# Shaping a minibinder against a 2Fe-2S cluster binding domain

Our target was a 2Fe-2S iron-sulfur cluster binding domain-containing protein from Pseudomonadota.

Target sequence: MVNVTYIDPAGASVTVGLPQGWSLMQGAVANGVDGILGECGGSCVCATCHCHVEEARLADLPAASADEVDLLDSLPEGRQANSRLACQIKASAAIEGLVVTVVPVQV

The starting minibinder, 80 residues long: DDFMEDLLDEMIRFLPERYRKFLRKLFRRMMRKIRELLEELREGGDSDEEAEEIMEQIRIAIRAFIKIYLRIRKRAERDQ

Predicted complex (target, then binder):
């Protein structure tokens, strides 16, 4: 089980334990985290799971794929350097204690 | 594919460019996913359960696009 903390748009934090291999989007939806919509179920045809990863931990994550970068770059409200799609981050020991912030305006 | 993109462009022509650009990209991703799933169905096994699972993934992809389009359309209308 991997612990991840989500900070919702209102500033409240929720820490959940994720089974290894679960995505951060799955964890957010299963635990009722406000703001992660997950409308395509993680099939990478939507961008409704946009979050910011704490910058100190970015190196702990696998690099975003070209497909993820392309989709993030197309967001109508923009992205930041630490933007990731929560459906593309899988729970592993490497990300234990990761903190992500839910972006308030999804698509 | 060109016909479907022309139809999409007619549906979104009044939206700001940033939304049109995003929706075109999202639409192309949806169509690519659907083509991949249809190929899986054609090459797949004989199981009805496998076929139904593939069809459900197609439906999810389409519903996701429609939900996003409607959300963006409502947002754009409110900003008018």
């Amino acid at each position: 089980m991997v612990n991840v903390t989500y900070i919702d748009p209102a500033g409240a934090s929720v820490t959940v334990g994720l089974p290894q291999g679960w995505s951060l989007m799955q964890g957010a939806v299963a635990n009722g985290v406000d703001g992660i919509l997950g409308e395509c179920g993680g099939s990478c045809v939507c961008a409704t799971c946009h979050c910011h990863v704490e910058e100190a931990r970015l190196a702990d994550l696998p690099a975003a794929s070209a497909d993820e970068v392309d989709l993030l770059d197309s967001l109508p409200e923009g992205r930041q350097a630490n933007s990731r799609l929560a459906c593309q981050i899988k729970a592993s020991a490497a990300i234990e204690g990761l903190v992500v912030t839910v972006v308030p305006v999804q698509v | 594919d060109d016909f479907m993109e022309d139809l999409l462009d007619e549906m979104i022509r009044f939206l700001p460019e940033r939304y049109r650009k995003f929706l075109r990209k999202l639409f192309r991703r949806m169509m690519r996913k659907i083509r991949e799933l249809l190929e899986e169905l054609r090459e797949g096994g004989d199981s009805d359960e496998e076929a139904e699972e593939i069809m459900e993934q197609i439906r999810i992809a389409i519903r996701a696009f429609i939900k996003i389009y409607l959300r963006i359309r409502k947002r754009a209308e409110r900003d008018q």

Nothing was measured at the bench: every structure and every effect on binding was a model's prediction.

Picture the site in three parts. One target loop presented E39, C40, V45 and C46. A helical stretch placed hydrophobic L71 among D67, D70 and S74. Beyond it lay P76, E77 and the target's tail, V105 to V107. The binder met this surface with helix 2, including positions 18 to 33, and helix 3, including positions 57 to 75. At each step, a script mutated the best design so far.

## The acidic residues and the patch around target P76

Given Y to W at position 19 and R to V at position 71, the model expected diminished binding. Binder Y19 had rested on target P76 and hydrogen-bonded to E77, while binder R71 had formed a salt bridge with target E39. Valine could not replace that charge, but the variant had no reliable pose, so the cause remained open. We kept the starting design.

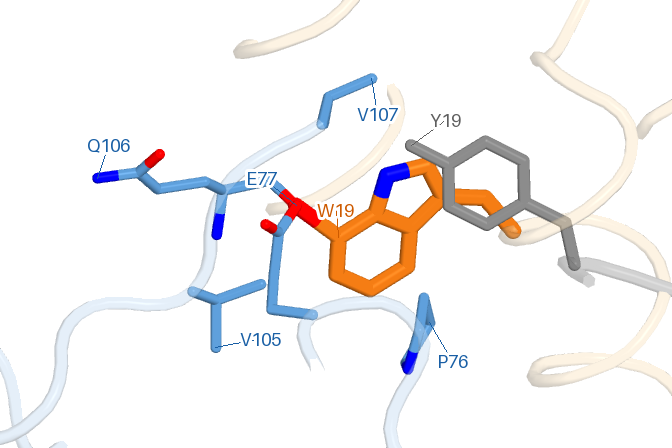
Y to W at position 19 near target P76, E77 and V107, with the old side chain gray, the new one orange and target residues blue. The close-ups each come from a single predicted structure, whose polar contacts are dashed; the discussion ignores those that don't recur across predictions.

With R to L at position 29 and I to S at position 68, the predicted interaction was essentially undisturbed. Binder R29 had bridged to target D70 and hydrogen-bonded to the backbone of C44 and D67; leucine simply lay against target V45 and L71. Serine gave up the packing on target T48, while binder R32 found a salt bridge to target D67. Gains and losses may have cancelled, and neither mutation was kept.

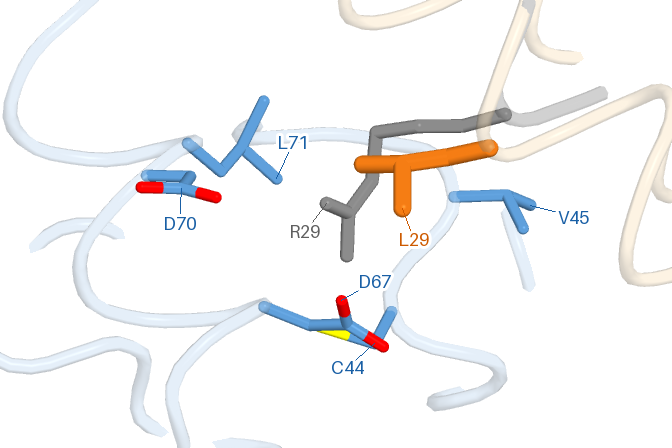
R to L at position 29, with target C44, V45, D67, D70 and L71.

Introduced together, D to N at position 2, F to H at position 22 and A to L at position 61 gave an improved predicted affinity. Histidine kept most of phenylalanine's packing, on target S74, L75, P76 and V107, and added hydrogen bonds to S74 and the V107 backbone. A polar ring plausibly suited this partly polar patch. Binder L61 also settled on target V45, which alanine had only grazed, while position 2 made no lasting contact. The credit could not be divided, and all three went forward.

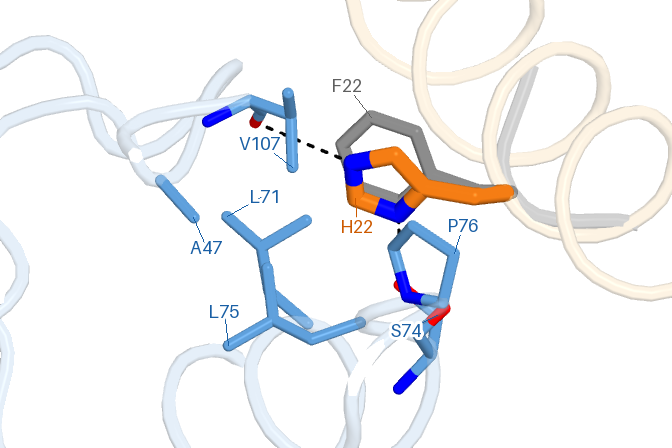
F to H at position 22, among target S74, L75, P76 and V107.

## The loop at target E39 and C40

The variant with I to V at position 60, A to E at position 64 and R to K at position 71 was predicted to bind far less tightly than the best design so far. It could not be placed reliably and was dropped. Binder I60 and A64 had both touched target C40, and binder A64 and R71 had met target E39. Glutamate at 64 may have brought bulk and negative charge too near that acid.

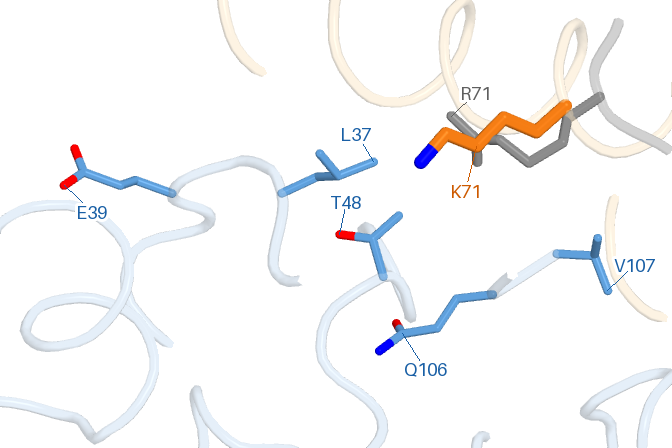
R to K at position 71, with target E39, Q106 and V107.

## Along binder helix 2

Given R to H at position 18, H to Y at position 22 and R to G at position 29, the model expected weaker binding. Position 18 still touched target P76. Tyrosine exchanged histidine's hydrogen bonds for one to the target C46 backbone, and glycine lost nearly everything arginine had held, including target D70. Glycine also tends to loosen helices, another possible cost. We left these behind.

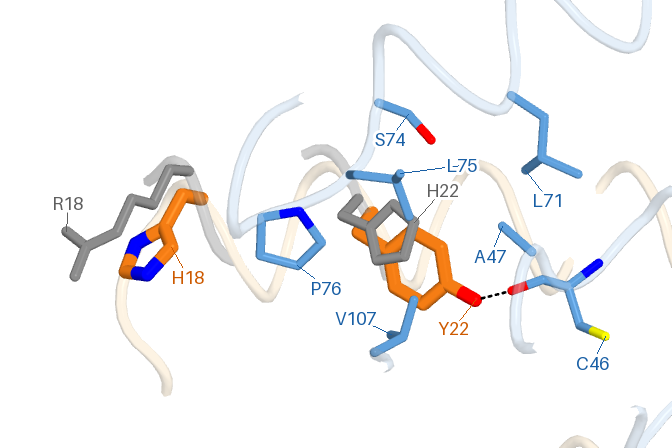
H to Y at position 22 and R to H at position 18, with target C46, S74, P76 and V107.

Due to H to E at position 22, R to Y at position 29 and R to V at position 75, the modelled interaction was severely undermined. No trustworthy pose emerged, and the variant was discarded. Binder R75 had been paired with target E77, so one possibility is that removing two arginines and adding an acid suited this acidic site poorly.

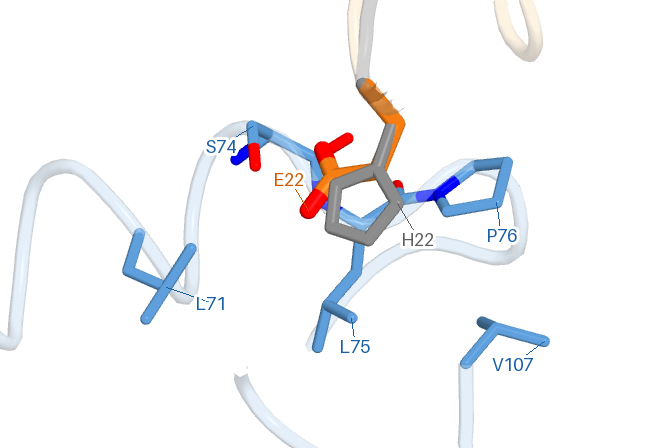
H to E at position 22, laid onto the earlier design's pose beside target S74, P76 and V107.

Introduced into the binder, R to Y at position 18, R to A at position 29 and A to S at position 64 badly compromised the predicted affinity. The old residues had contacted target P76, D70 and C40, respectively. Alanine could hardly match arginine's reach, but without a dependable pose the contacts could not explain the loss. None was retained.

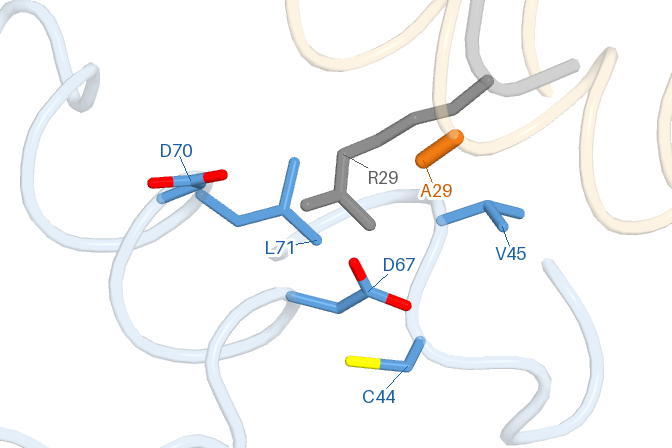
R to A at position 29, facing target V45, D67, D70 and L71.

The variant with R to K at position 18 and I to T at position 60 was expected to bind about as well as the best design so far. Lysine stayed on target P76 and added a salt bridge to E77. Threonine, branched near the backbone like isoleucine, preserved the contact with target C40. With no clear gain, the pair was not adopted.

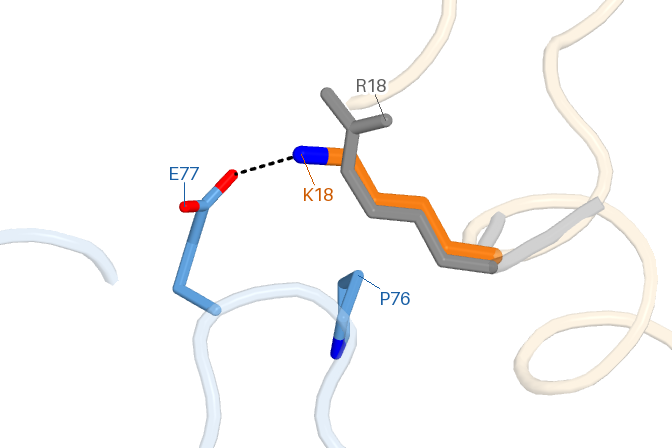
R to K at position 18, beside target P76 and E77.

Given H to V at position 22, R to H at position 29 and K to L at position 33, the model expected greatly diminished binding. Valine could not supply histidine's hydrogen bonds, and histidine at 29 was unlikely to keep the salt bridge to target D70. Binder K33 had leaned on target V45. The new pose was too uncertain to show which loss mattered, and we moved on without these mutations.

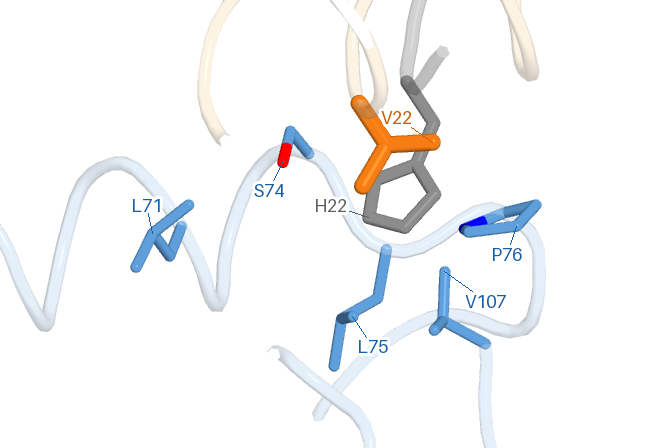
H to V at position 22, with target S74, L75, P76 and V107.

## The surface from target C40 to L71

Due to K to L at position 33 and I to N at position 60, the predicted interaction was sharply weakened. Leucine maintained the contact with target V45, but asparagine let go of target C40. Elsewhere, binder H22, R71 and R75 lost contacts with the target's tail. Since threonine at 60 had kept the packing and been tolerated, lost fit seemed a likelier cause than polarity alone, though neither mutation was tried separately. Both were rejected.

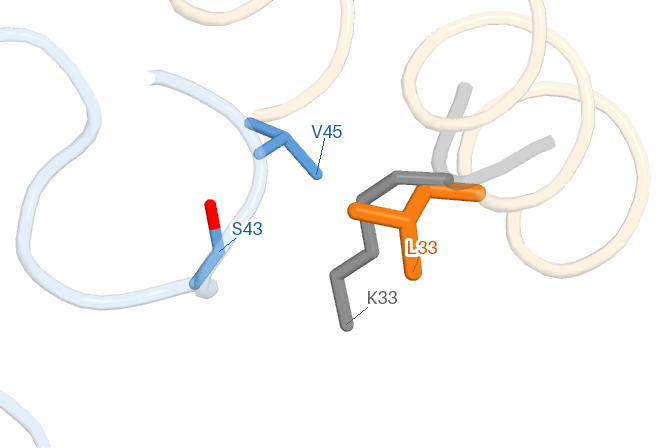
K to L at position 33, next to target S43 and V45.

Introduced together, K to M at position 25 and R to L at position 29 improved the computed affinity. Both salt bridges to target D70 disappeared. Methionine kept lysine's packing on target D70 and S74 and extended it to L71, while leucine covered target V45 and L71. Binder R32 again paired with target D67. Enclosing target L71 in nonpolar side chains may have outweighed the lost charges. Leucine had already appeared in a neutral step, so it could not claim the gain alone. Both went forward.

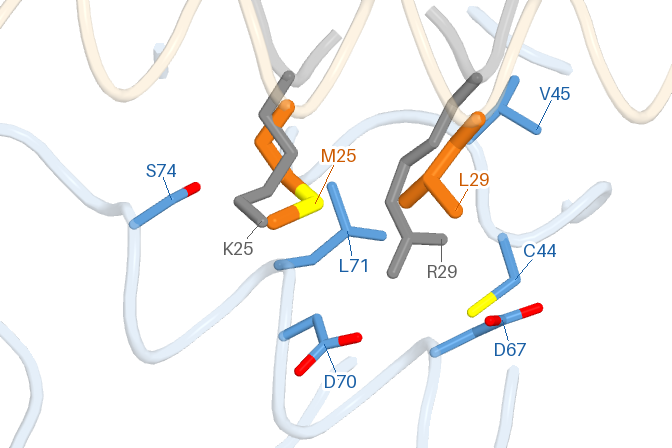
R to L at position 29 and K to M at position 25, with target V45, D70, L71 and S74.

## The cysteine-rich loop and the target's tail

The variant with L to M at position 26, I to S at position 68 and R to K at position 75 was predicted to bind more tightly than the best design so far. Methionine stayed against target C46. Serine traded packing on target T48 for a hydrogen bond to the V107 backbone. Where arginine had by now only brushed the tail, lysine bridged to target E77 and hydrogen-bonded to Q106. Better polar anchoring of the tail was a plausible reason, and all three were kept.

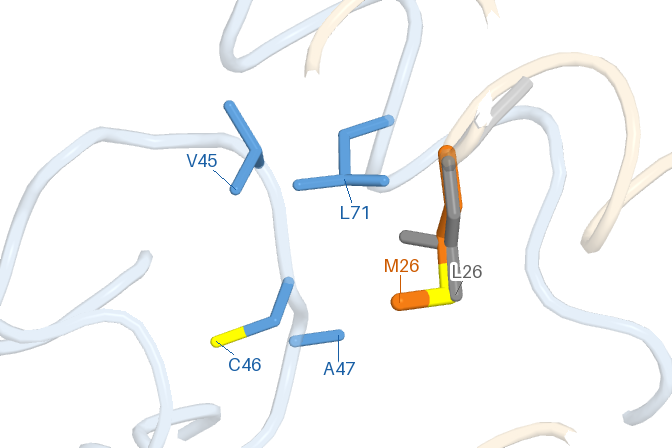
L to M at position 26, near target V45, C46, A47 and L71.

Given I to Y at position 60, L to V at position 61 and K to Y at position 75, the model expected reduced binding. Binder Y60 spread across target E39, C40 and G41, and valine met target V45. Binder Y75 lay along the tail but lacked the salt bridge to target E77. The added packing perhaps failed to repay that loss, and the set was dropped.

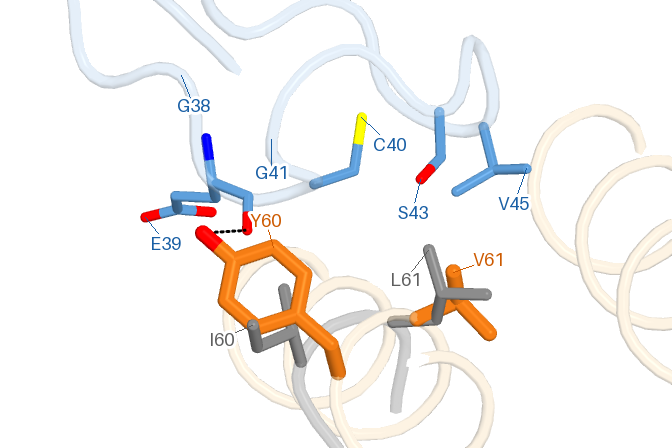
I to Y at position 60 and L to V at position 61, with target E39, C40, G41 and V45.

Due to M to N at position 25, M to R at position 26 and K to H at position 75, the modelled interaction was heavily undermined. Asparagine and arginine both made new hydrogen bonds, but asparagine left target L71, and arginine brought a charged side chain against target C46 and L71. Histidine lost lysine's links to target E77 and Q106. Stripping water from polar groups on a nonpolar surface may have added to the cost. These too were discarded.

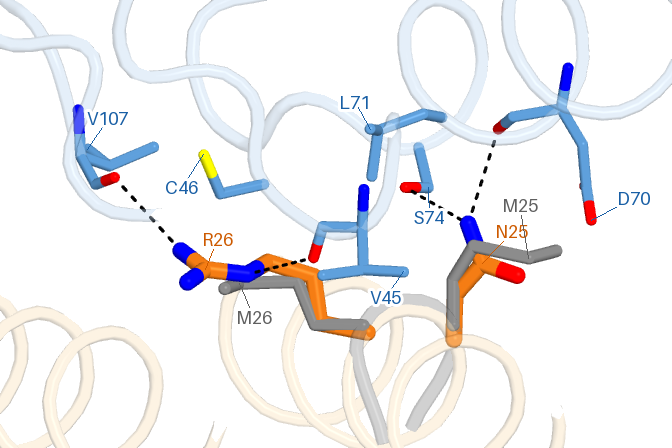
M to N at position 25 and M to R at position 26, with target C46, D70, L71 and S74.

## The rim of the interface

Introduced into the binder, R to K at position 32 and K to S at position 67 left the predicted affinity roughly conserved. Lysine preserved the salt bridge to target D67, suggesting that either positive residue could serve. Serine only skimmed target E39, where binder K67 had packed. Neither was carried forward.

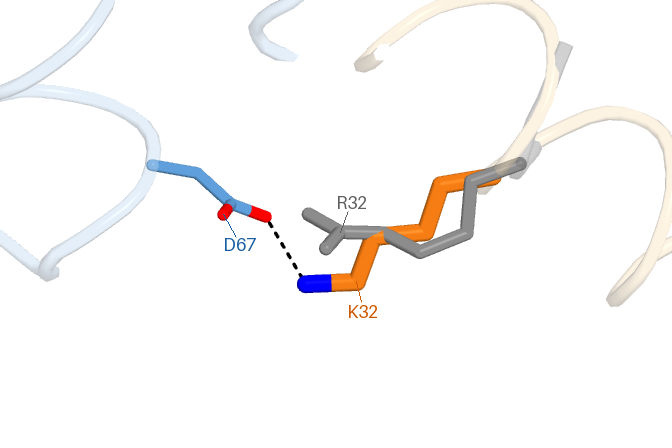
R to K at position 32, opposite target D67.

The variant with K to R at position 33, I to T at position 60 and K to S at position 67 was expected to bind about as well as the best design so far. Position 33 remained at the fringe of target S43 and V45, threonine again held target C40, and serine again scarcely reached target E39. The design stayed as it was.

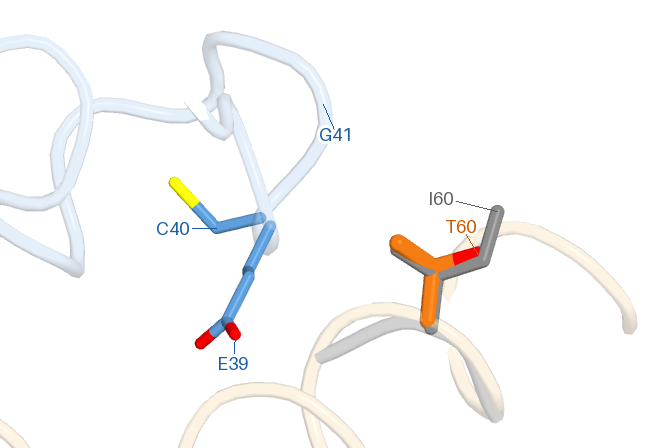
I to T at position 60, beside target E39, C40 and G41.

Given R to K at position 18 and Q to E at position 57, the model expected essentially unaltered binding. Lysine rested on target P76 as arginine had, this time without a salt bridge. Glutamate just grazed target S43, where glutamine had made no stable contact. Neither was adopted.

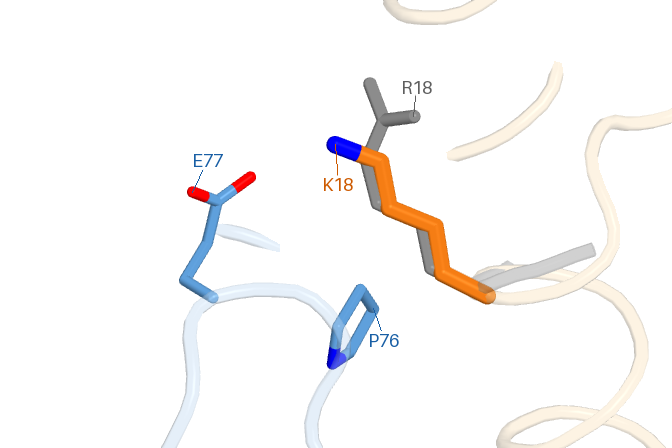
R to K at position 18, with target P76 and E77.

## The whole interface

The best design overall combined N2, H22, M25, M26, L29, L61, S68 and K75. It was predicted to bind far better than the start, with a confidently modelled interface.

Its sequence: DNFMEDLLDEMIRFLPERYRKHLRMMFRLMMRKIRELLEELREGGDSDEEAEEIMEQIRILIRAFIKSYLRIRKKAERDQ

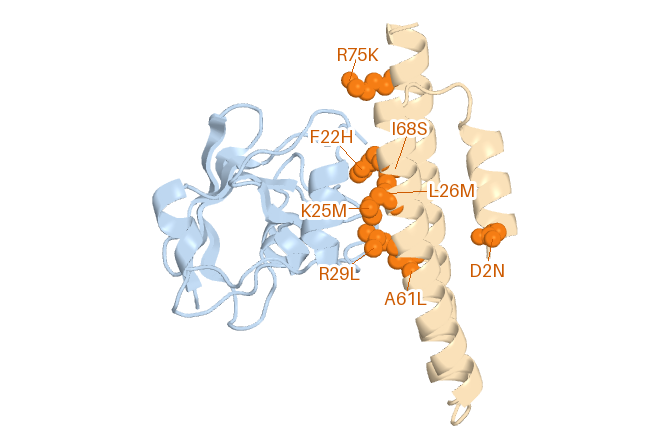
The final complex, with the target pale blue, the binder pale orange and side chains that differ from the start as orange spheres.

So what did this target want? The predictions favored a nonpolar centre, with methionines at binder positions 25 and 26 and leucine at 29 covering target V45, C46 and L71. Beside it, they favored histidine at 22, which could both pack around target P76 and hydrogen-bond to S74. Against target C40, the preferred binder residues were isoleucine or threonine at 60 and a small alanine at 64.

Around that centre, the favored design placed positive residues at binder positions 32, 71 and 75, facing target D67, E39 and E77 respectively, and a serine at 68 bonded to the target's tail. Binder positions 18, 33, 57 and 67 tolerated some change.

Because mutations always came in groups, the warnings remained inferences. The predictions argued against strongly polar or charged residues replacing the methionines, against asparagine or tyrosine at 60, against new acids at 22 or 64, and against giving up histidine at 22 or the positive charges at 71 and 75.